The target was a tail fiber assembly protein from Yersiniaceae, or possibly one domain of it. The site was a largely helical surface running from target H36 to E57, flanked by loops carrying R34 and the stretch from W102 to E107.

Target sequence: MYQRALAGDYGVVSVCPDDGNYYEWDCSGWVLARTHAELEQEADEYKKANLLTLAAEAIAPLQDAVDLAIATDSEKELITAWKKYRVLLMKIDIAQSPDIIWPVVPE

The starting binder, a nanobody (VHH) of 115 residues: QVQLQESGGGLVQAGGSLRLSCAVSGITEIILFWYWYRQAPGKQRELVAIINYFRTVLYADSAKGRFTISRDNTKNTVYLQMDNLKPEDTAVYYCNAFGARGDYWGQGTQVTVSS

Folding the sequences together gives this model.
Amino acid sequence: MYQRALAGDYGVVSVCPDDGNYYEWDCSGWVLARTHAELEQEADEYKKANLLTLAAEAIAPLQDAVDLAIATDSEKELITAWKKYRVLLMKIDIAQSPDIIWPVVPE
Amino acid sequence: QVQLQESGGGLVQAGGSLRLSCAVSGITEIILFWYWYRQAPGKQRELVAIINYFRTVLYADSAKGRFTISRDNTKNTVYLQMDNLKPEDTAVYYCNAFGARGDYWGQGTQVTVSS
């Protein structure tokens, strides 16, 4: 430790590891801040949450039409498709990130 | 046929800025998510940023505070504003669009940050 600095090895320890992870400098070395895998899982959690919200927003007006007995046959089919989609989303195991198979979004 | 095209890459000095664009053509569906990824030679491809249809965003730690993702839904275009660039930002940057019918990838644009 001291020998590197004394031997004119000044600043050599500033090289950040090049392994795809995120590091921060803490005055003595590079410290692992977040792994690549942790970020990928966060990205998939973000995607799952957003698709669940999309499903809820698609279902709400269709459910209103059904509740008011004014839904067309097409709207009844679409709400069923969105509800099935939402169930599939809820069953997704985020621990399988990034190898998640995402269900097809209803049309 | 759906095609994604990145643009705006190039050579820039450290501390500089670039704005990447990615436009899609041939699409008939709404794009739910836009992603930016990057890959340096010999390294694993990494997420940079995500933006959903309502413009809620997620950034990688390496991008927070320096990069800004945005989208123009009328032009089917996503942008990445990259400020305070560092040599470690050197990579091929890829856009990725997720829609109801598919997951579409661009061919990438090179960004090189010199010291």
């Amino acid at each position: 430790m001291y020998q590197r600095a004394l031997a004119g090895d000044y600043g050599v320890v500033s090289v950040c590891p090049d392994d795809g992870n995120y590091y921060e400098w803490d005055c003595s070395g590079w410290v692992l801040a977040r792994t690549h895998a942790e970020l990928e899982q966060e990205a998939d959690e973000y995607k799952k949450a957003n698709l669940l919200t999309l499903a809820a927003e698609a279902i709400a007006p269709l459910q209103d039409a059904v509740d008011l007995a004014i839904a067309t046959d097409s709207e009844k089919e679409l709400i069923t498709a969105w509800k099935k989609y939402r169930v599939l989303l809820m069953k997704i195991d985020i621990a399988q990130s990034p190898d998640i198979i995402w269900p097809v979004v209803p049309e | 046929q759906v095609q994604l095209q990145e643009s705006g890459g190039g050579l820039v000095q450290a501390g500089g800025s670039l704005r990447l664009s990615c436009a899609v053509s041939g699409i008939t569906e709404i794009i739910l998510f836009w992603y930016w990824y990057r890959q340096a030679p010999g390294k694993q491809r990494e997420l940079v940023a995500i933006i959903n249809y309502f413009r809620t965003v997620l950034y990688a730690d390496s991008a927070k505070g320096r990069f800004t993702i945005s989208r123009d839904n009328t032009k089917n275009t996503v942008y990445l504003q990259m400020d305070n660039l560092k040599p470690e930002d050197t990579a091929v940057y890829y856009c990725n669009a997720f829609g109801a019918r598919g997951d579409y990838w661009g061919q990438g644009t090179q960004v090189t940050v010199s010291s």

Residues were numbered sequentially along each chain, not by an antibody scheme. All structures were modeled rather than measured, so every effect on binding is a prediction. Each round altered the working design, meaning the best one so far.

## Round 1: Y35→K and I50→M

Binder Y35, in CDR1, grazed target K47, while I50, in CDR2, packed against target A43 and Y46. With both swapped, predicted affinity fell sharply, and the starting design was retained. No reliable pose emerged. A lysine near target K47 may have been repelled, but the swaps could not be judged separately.

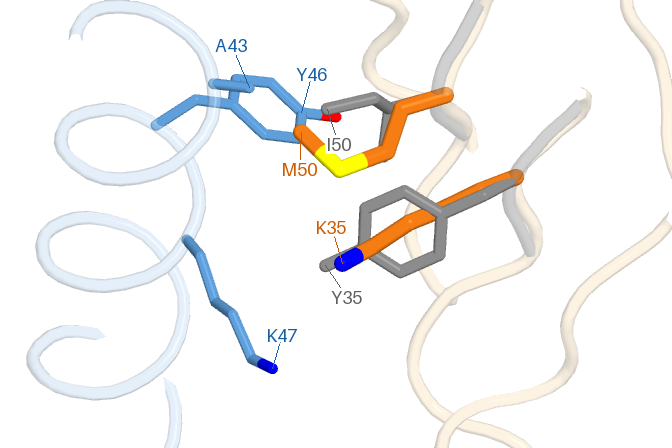
Y35→K and I50→M on the earlier pose near target A43, Y46 and K47, with old side chains gray, new ones orange and target residues blue. The close-ups each come from a single predicted structure, whose polar contacts are dashed; the text goes by what most predictions agree on, which may be fewer bonds.

## Round 2: L32→Q

Binder L32, in CDR1, lay against target L54 and V105. Glutamine here was predicted to be highly unfavorable and was not kept. The model could not place the variant with confidence, plausibly because a polar amide gives up hydration and gains no hydrogen-bond partner between aliphatic side chains.

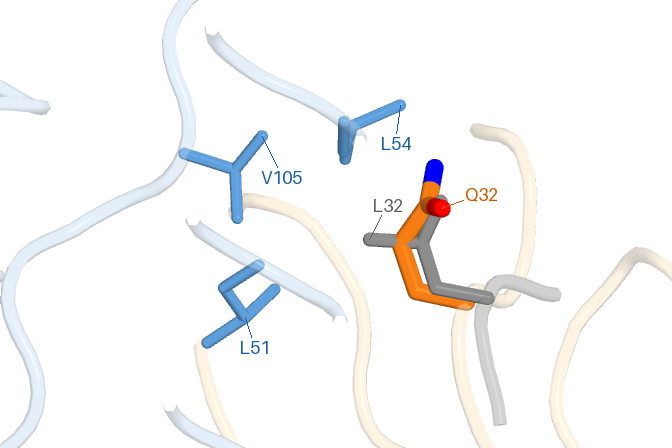
L32→Q beside target L51, L54 and V105.

## Round 3: F98→W

Binder F98, in CDR3, rested on target K47. In silico, tryptophan looked like a major binding upgrade, and the variant became the working design.

W98 kept K47 and also reached target L51 and V105, suggesting that the larger ring filled nonpolar space between helix and loop. Binder A100 gained contact with target E107, while framework K43 and R45 lost packing on target D18 and a backbone hydrogen bond to target H36, respectively.

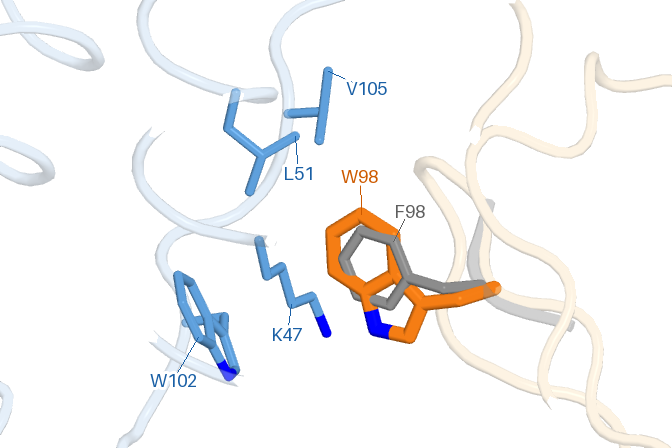
F98→W among target K47, L51, W102 and V105.

## Round 4: F33→Y, Y35→P and A100→S

Binder F33, in CDR1, nestled among target Y46, K47, N50 and L51. Binder Y35 brushed target K47, and A100 met target V105 and E107. The triple variant ranked far below the working design for predicted binding and was dropped. Its pose was unresolved. A buried hydroxyl at 33 or a strand-disrupting proline at 35 could each have been responsible.

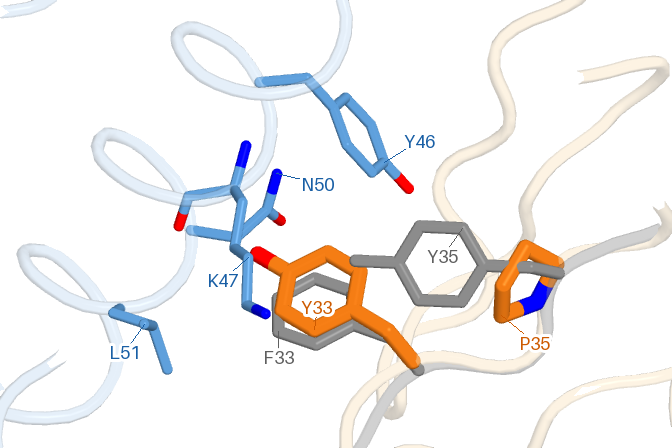
F33→Y and Y35→P on the earlier pose near target Y46, K47, N50 and L51.

## Round 5: I30→R and F54→K

Binder I30 had no stable target contact, and binder F54, in CDR2, only skimmed target E57. The complex bearing both swaps was predicted to be tighter, and both were carried forward.

K54 formed a salt bridge with target E57, whereas R30 merely brushed target L54. Binder Y53 also settled onto that leucine, although the binder lost some contacts with target D18, Y22 and E107. The new charge pair was the likeliest explanation, but neither swap was tested alone.

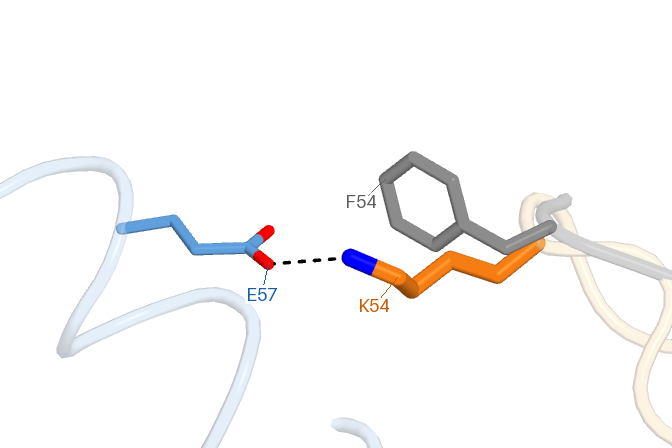
F54→K beside target E57.

## Round 6: A100→P

Binder A100, in CDR3, packed on target V105. Introducing proline left predicted affinity about level, so alanine stayed. P100 touched both target V105 and E107, while binder N52 lost its packing on target Y46; the gain and loss may have offset each other.

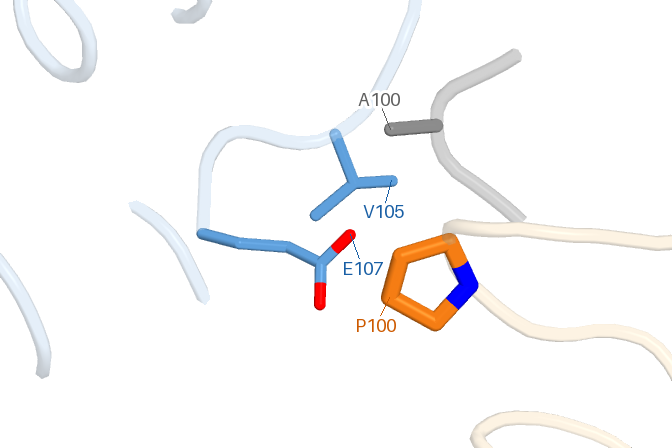
A100→P beside target V105 and E107.

## Round 7: E29→S

Binder E29, in CDR1, made no lasting contact with the target. For the serine variant, computed affinity stayed roughly level, and the working design was unchanged. S29 grazed target E107, and binder A100 regained contact with it. Removing a negative charge near that glutamate apparently mattered little by itself.

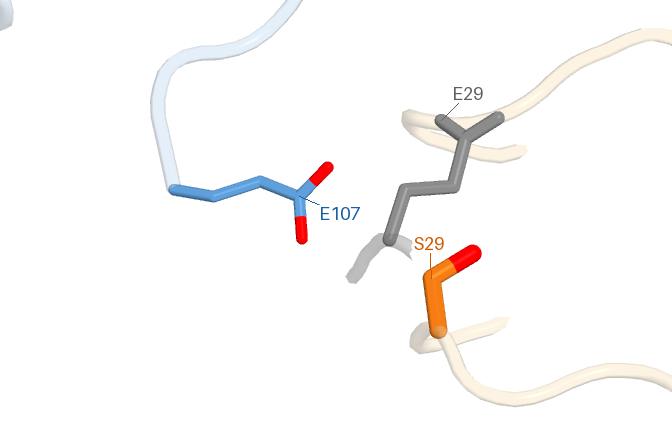
E29→S near target E107.

## Round 8: T56→G, V57→P and D103→N

Binder T56 hydrogen-bonded to target Y46, including through a backbone bond. Binder V57 lightly touched the same tyrosine, and D103 had no steady partner. The combination was predicted to be unfavorable and was set aside.

G56 kept only the backbone bond, while P57 and N103 behaved like their predecessors. Losing the threonine hydroxyl, or loosening CDR2 with glycine, may explain the decline, though no swap was isolated.

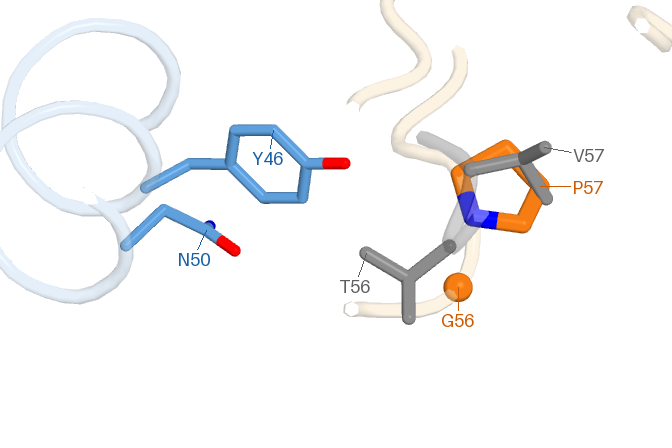
T56→G and V57→P near target Y46 and N50.

## Round 9: F33→E, I51→V and L58→D

Binder F33 sat among target Y46, K47, N50 and L51. Binder I51 grazed target Y46, and L58 covered target E42, A43 and Y46. In silico, the set looked like a severe binding downgrade and was discarded. No trustworthy pose was found. Carboxylates probably suited these packed positions poorly, particularly with D58 facing target E42.

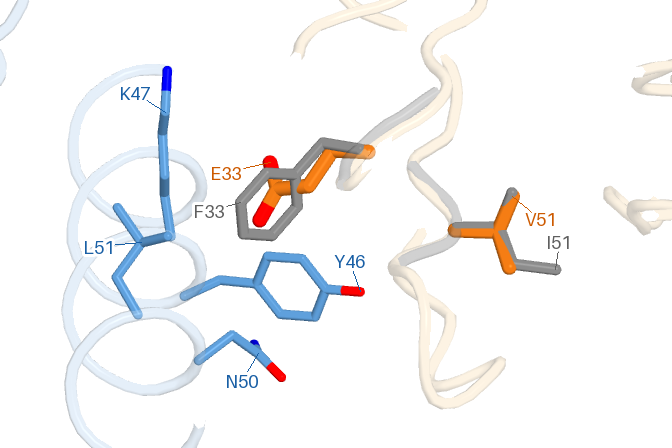
F33→E and I51→V on the earlier pose near target Y46, K47, N50 and L51.

## Round 10: Y35→Q

Binder Y35 made only slight contact with target K47. Against the working design, the glutamine variant ranked far lower for predicted binding, so tyrosine remained. The pose became uncertain, which so light a contact did not explain. The ring may have supported neighboring binder side chains, consistent with the lysine and proline variants also losing their poses.

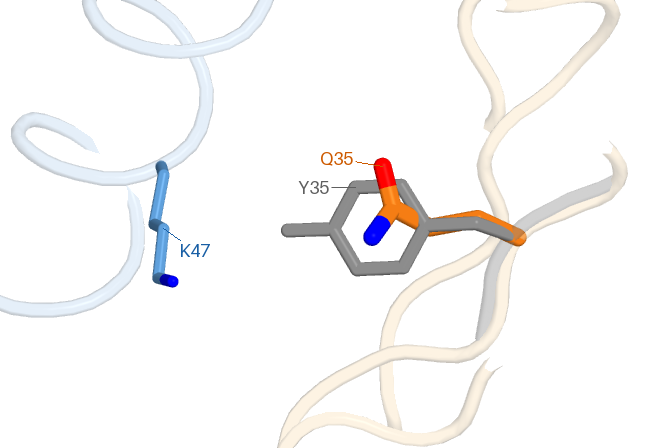
Y35→Q on the earlier pose beside target K47.

## Round 11: N52→L

Binder N52, in CDR2, packed on target Y46 and N50, with a backbone hydrogen bond to Y46 and a hydrogen bond to N50. The complex with leucine was expected to be much looser, and the swap was rejected.

L52 kept the packing but neither bond. Target Y46 also lost its contacts with binder F33 and I50 and its backbone bond with binder T56, which now packed against it. The asparagine amide thus appeared to hold CDR2 in register on the helix, which a similarly sized hydrocarbon could not do.

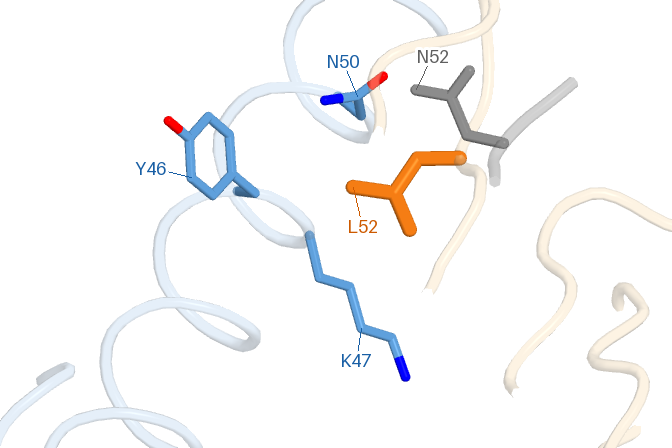
N52→L near target Y46, K47 and N50, with the old binder laid onto the new pose.

## Round 12: Y53→F

Binder Y53, in CDR2, leaned on target L54. Introducing phenylalanine essentially preserved predicted affinity, and the swap was not adopted. F53 packed on target N50 as well as L54, and binder A100 reached target E107. The ring seemed sufficient here without its hydroxyl.

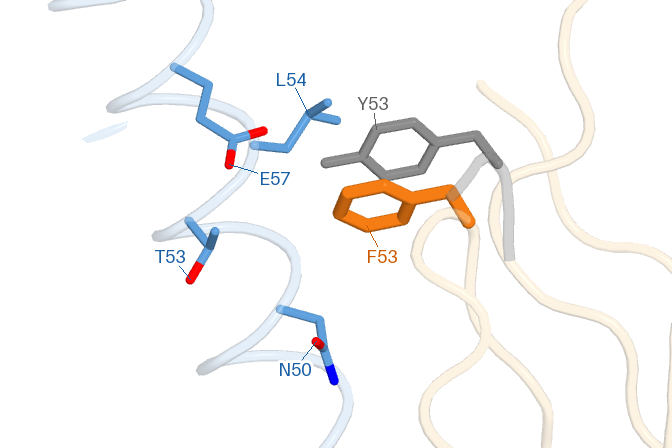
Y53→F among target N50, T53, L54 and E57.

## Round 13: F33→M and K54→G

Binder F33 contacted target Y46, K47, N50 and L51, and binder K54 paired with target E57. Predicted affinity dropped steeply for the double variant, which was not retained. It had no dependable pose. Flexible methionine may have replaced the flat ring poorly, but glycine also ruled out the salt bridge, so the cause remained open.

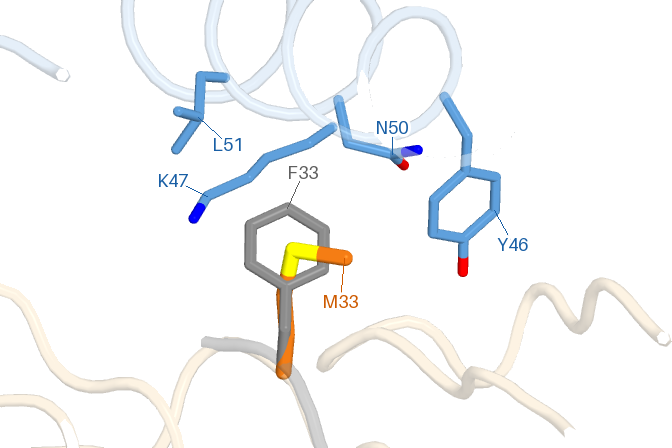
F33→M on the earlier pose near target Y46, K47, N50 and L51.

## Round 14: R30→K

Binder R30 lay just within reach of target L54. Lysine had no appreciable predicted effect, and arginine was kept. K30 made no steady contact, while binder A100 picked up target E107. This peripheral position probably accepted either positive side chain.

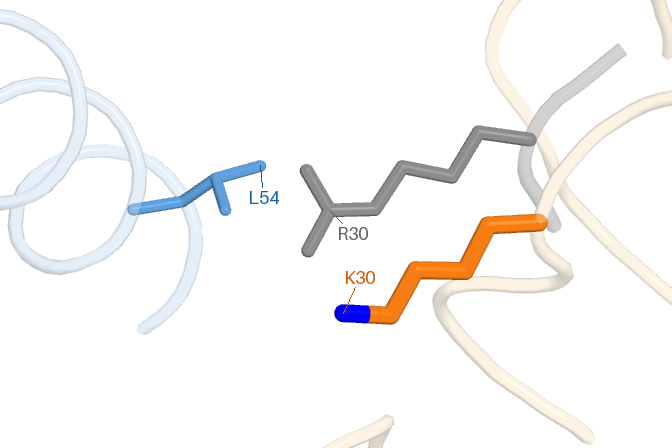
R30→K near target L54.

## Round 15: L32→K and Y53→F

Binder L32 and Y53 both packed against target L54. In silico, the pair of swaps looked like a large binding downgrade and was abandoned. The variant could not be reliably positioned. Since Y53→F alone had been neutral, K32 was the probable cause, echoing the glutamine result on this nonpolar patch.

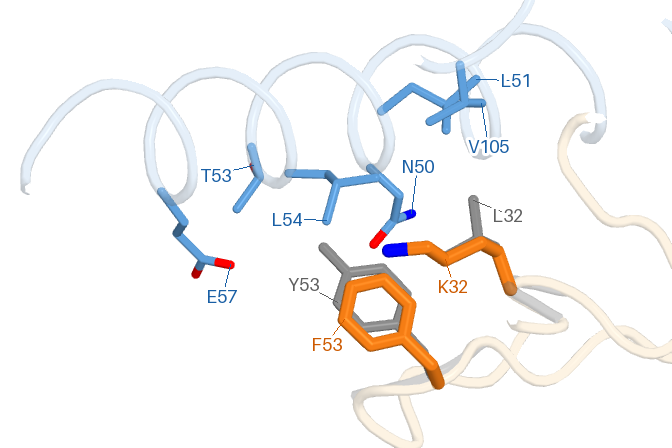
L32→K and Y53→F on the earlier pose near target N50, L51, T53, L54, E57 and V105.

## Round 16: E29→S, V57→P and A100→P

Binder E29 lacked a steady contact, V57 brushed target Y46, and A100 rested on target V105. The triple variant ranked higher for predicted binding and became the working design.

S29 grazed target E107, P57 still brushed Y46, and P100 spanned V105 and E107. The swaps at 29 and 100 had each been neutral alone, and P57 had appeared only in the unfavorable set of round 8. Small gains may have added up, perhaps with prolines stiffening the loops, but no single swap could be credited.

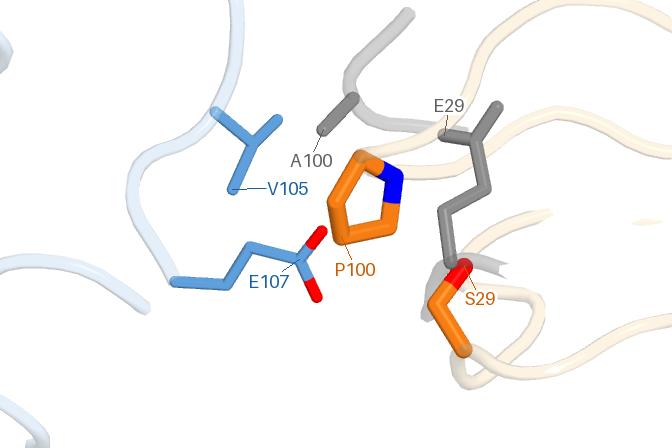
E29→S and A100→P near target V105 and E107.

## Round 17: I50→L and L58→N

Binder I50 and L58 both packed on target A43 and Y46, with L58 extending to E42. The modeled complex bearing both swaps was likely looser, and neither was kept.

L50 and N58 retained only Y46. Binder L47 also slipped off target L39, and binder N52 lost its packing and backbone bond with Y46. Altered branching at 50, added polarity at 58, or both probably spoiled the fit along the helix.

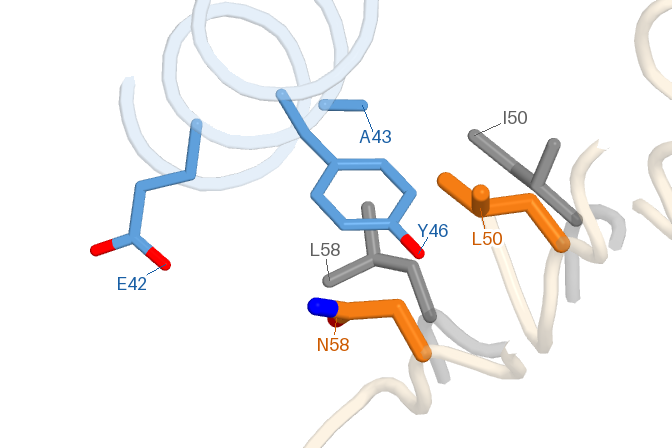
I50→L and L58→N beside target E42, A43 and Y46.

## Round 18: R30→H, F33→I and L58→P

Binder R30 skimmed target L54, F33 sat among target Y46, K47, N50 and L51, and L58 lay over target E42, A43 and Y46. Introducing all three swaps greatly lowered predicted affinity, leaving the working design in place. No confident placement resulted. Losing the ring at 33 or distorting the strand at 58 were both plausible causes.

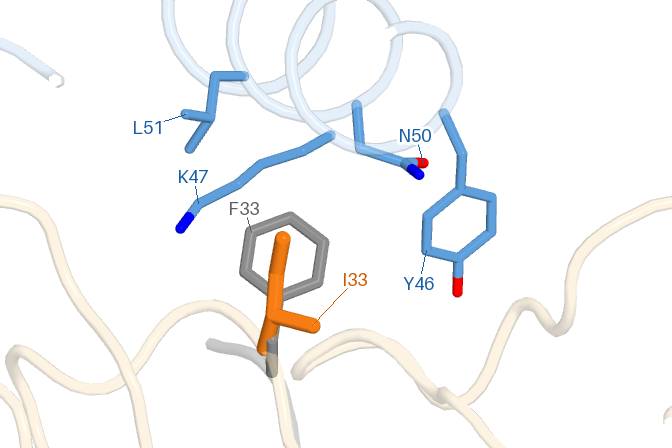
F33→I on the earlier pose near target Y46, K47, N50 and L51.

## Round 19: S29→G, Y53→S and P100→A

Binder S29 grazed target E107, and P100 packed on target V105 and E107. Binder Y53 now hydrogen-bonded to target E57 and to the backbone of target L54, while still packing on that leucine. Predicted affinity fell for this variant, and it was not taken forward.

G29 and S53 had no steady contacts, and A100 only brushed V105. The smaller side chains presumably left this end of the site undercovered, though their individual shares were unknown.

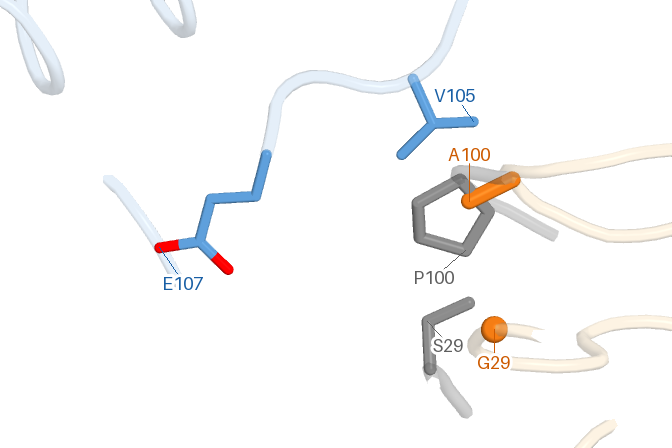
S29→G and P100→A near target V105 and E107.

## The final design and what the target favored

The best design was that of round 16, carrying E29→S, I30→R, F54→K, V57→P, F98→W and A100→P. It had a confidently modeled interface and was predicted to bind far better than the start.

Final sequence: QVQLQESGGGLVQAGGSLRLSCAVSGITSRILFWYWYRQAPGKQRELVAIINYKRTPLYADSAKGRFTISRDNTKNTVYLQMDNLKPEDTAVYYCNAWGPRGDYWGQGTQVTVSS

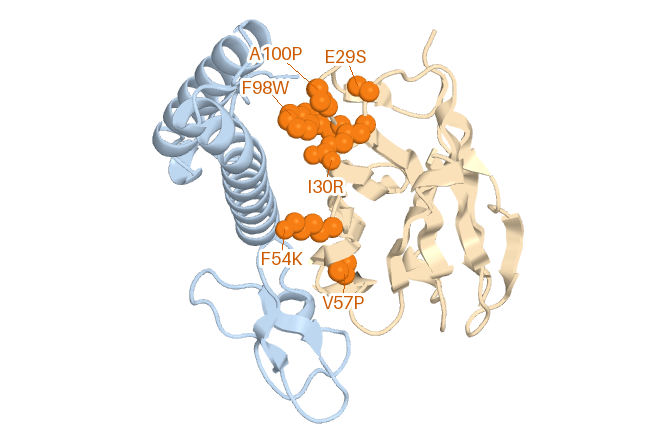
The final complex, with the target pale blue, the binder pale orange and side chains that differ from the start as orange spheres.

The predictions favored nonpolar coverage of the target helix and adjacent loop. Tryptophan at binder 98, finally contacting target K47, L51, W102 and V105, gave the clearest gain. Leucine suited binder 32, against target L54 and V105, and binder I50 and L58 covered target A43 and Y46. Every variant replacing binder F33 lost its pose, although all carried other swaps. Binder 53 accepted either tyrosine or phenylalanine over target L54.

The favored polar residues had specific partners: binder N52 with target N50 and Y46, T56 with target Y46, and Y35, which ended up hydrogen-bonded to target K47. Binder K54 and R101 formed salt bridges with target E57 and E107, respectively. Binder S29, P57 and P100 were favored as a group.

The predictions argued against polar or charged side chains at binder 32, leucine at 52 and loss of the tyrosine at 35. More tentatively, they disfavored replacing F33, I50 or L58, or shrinking the side chains at 53 and 56.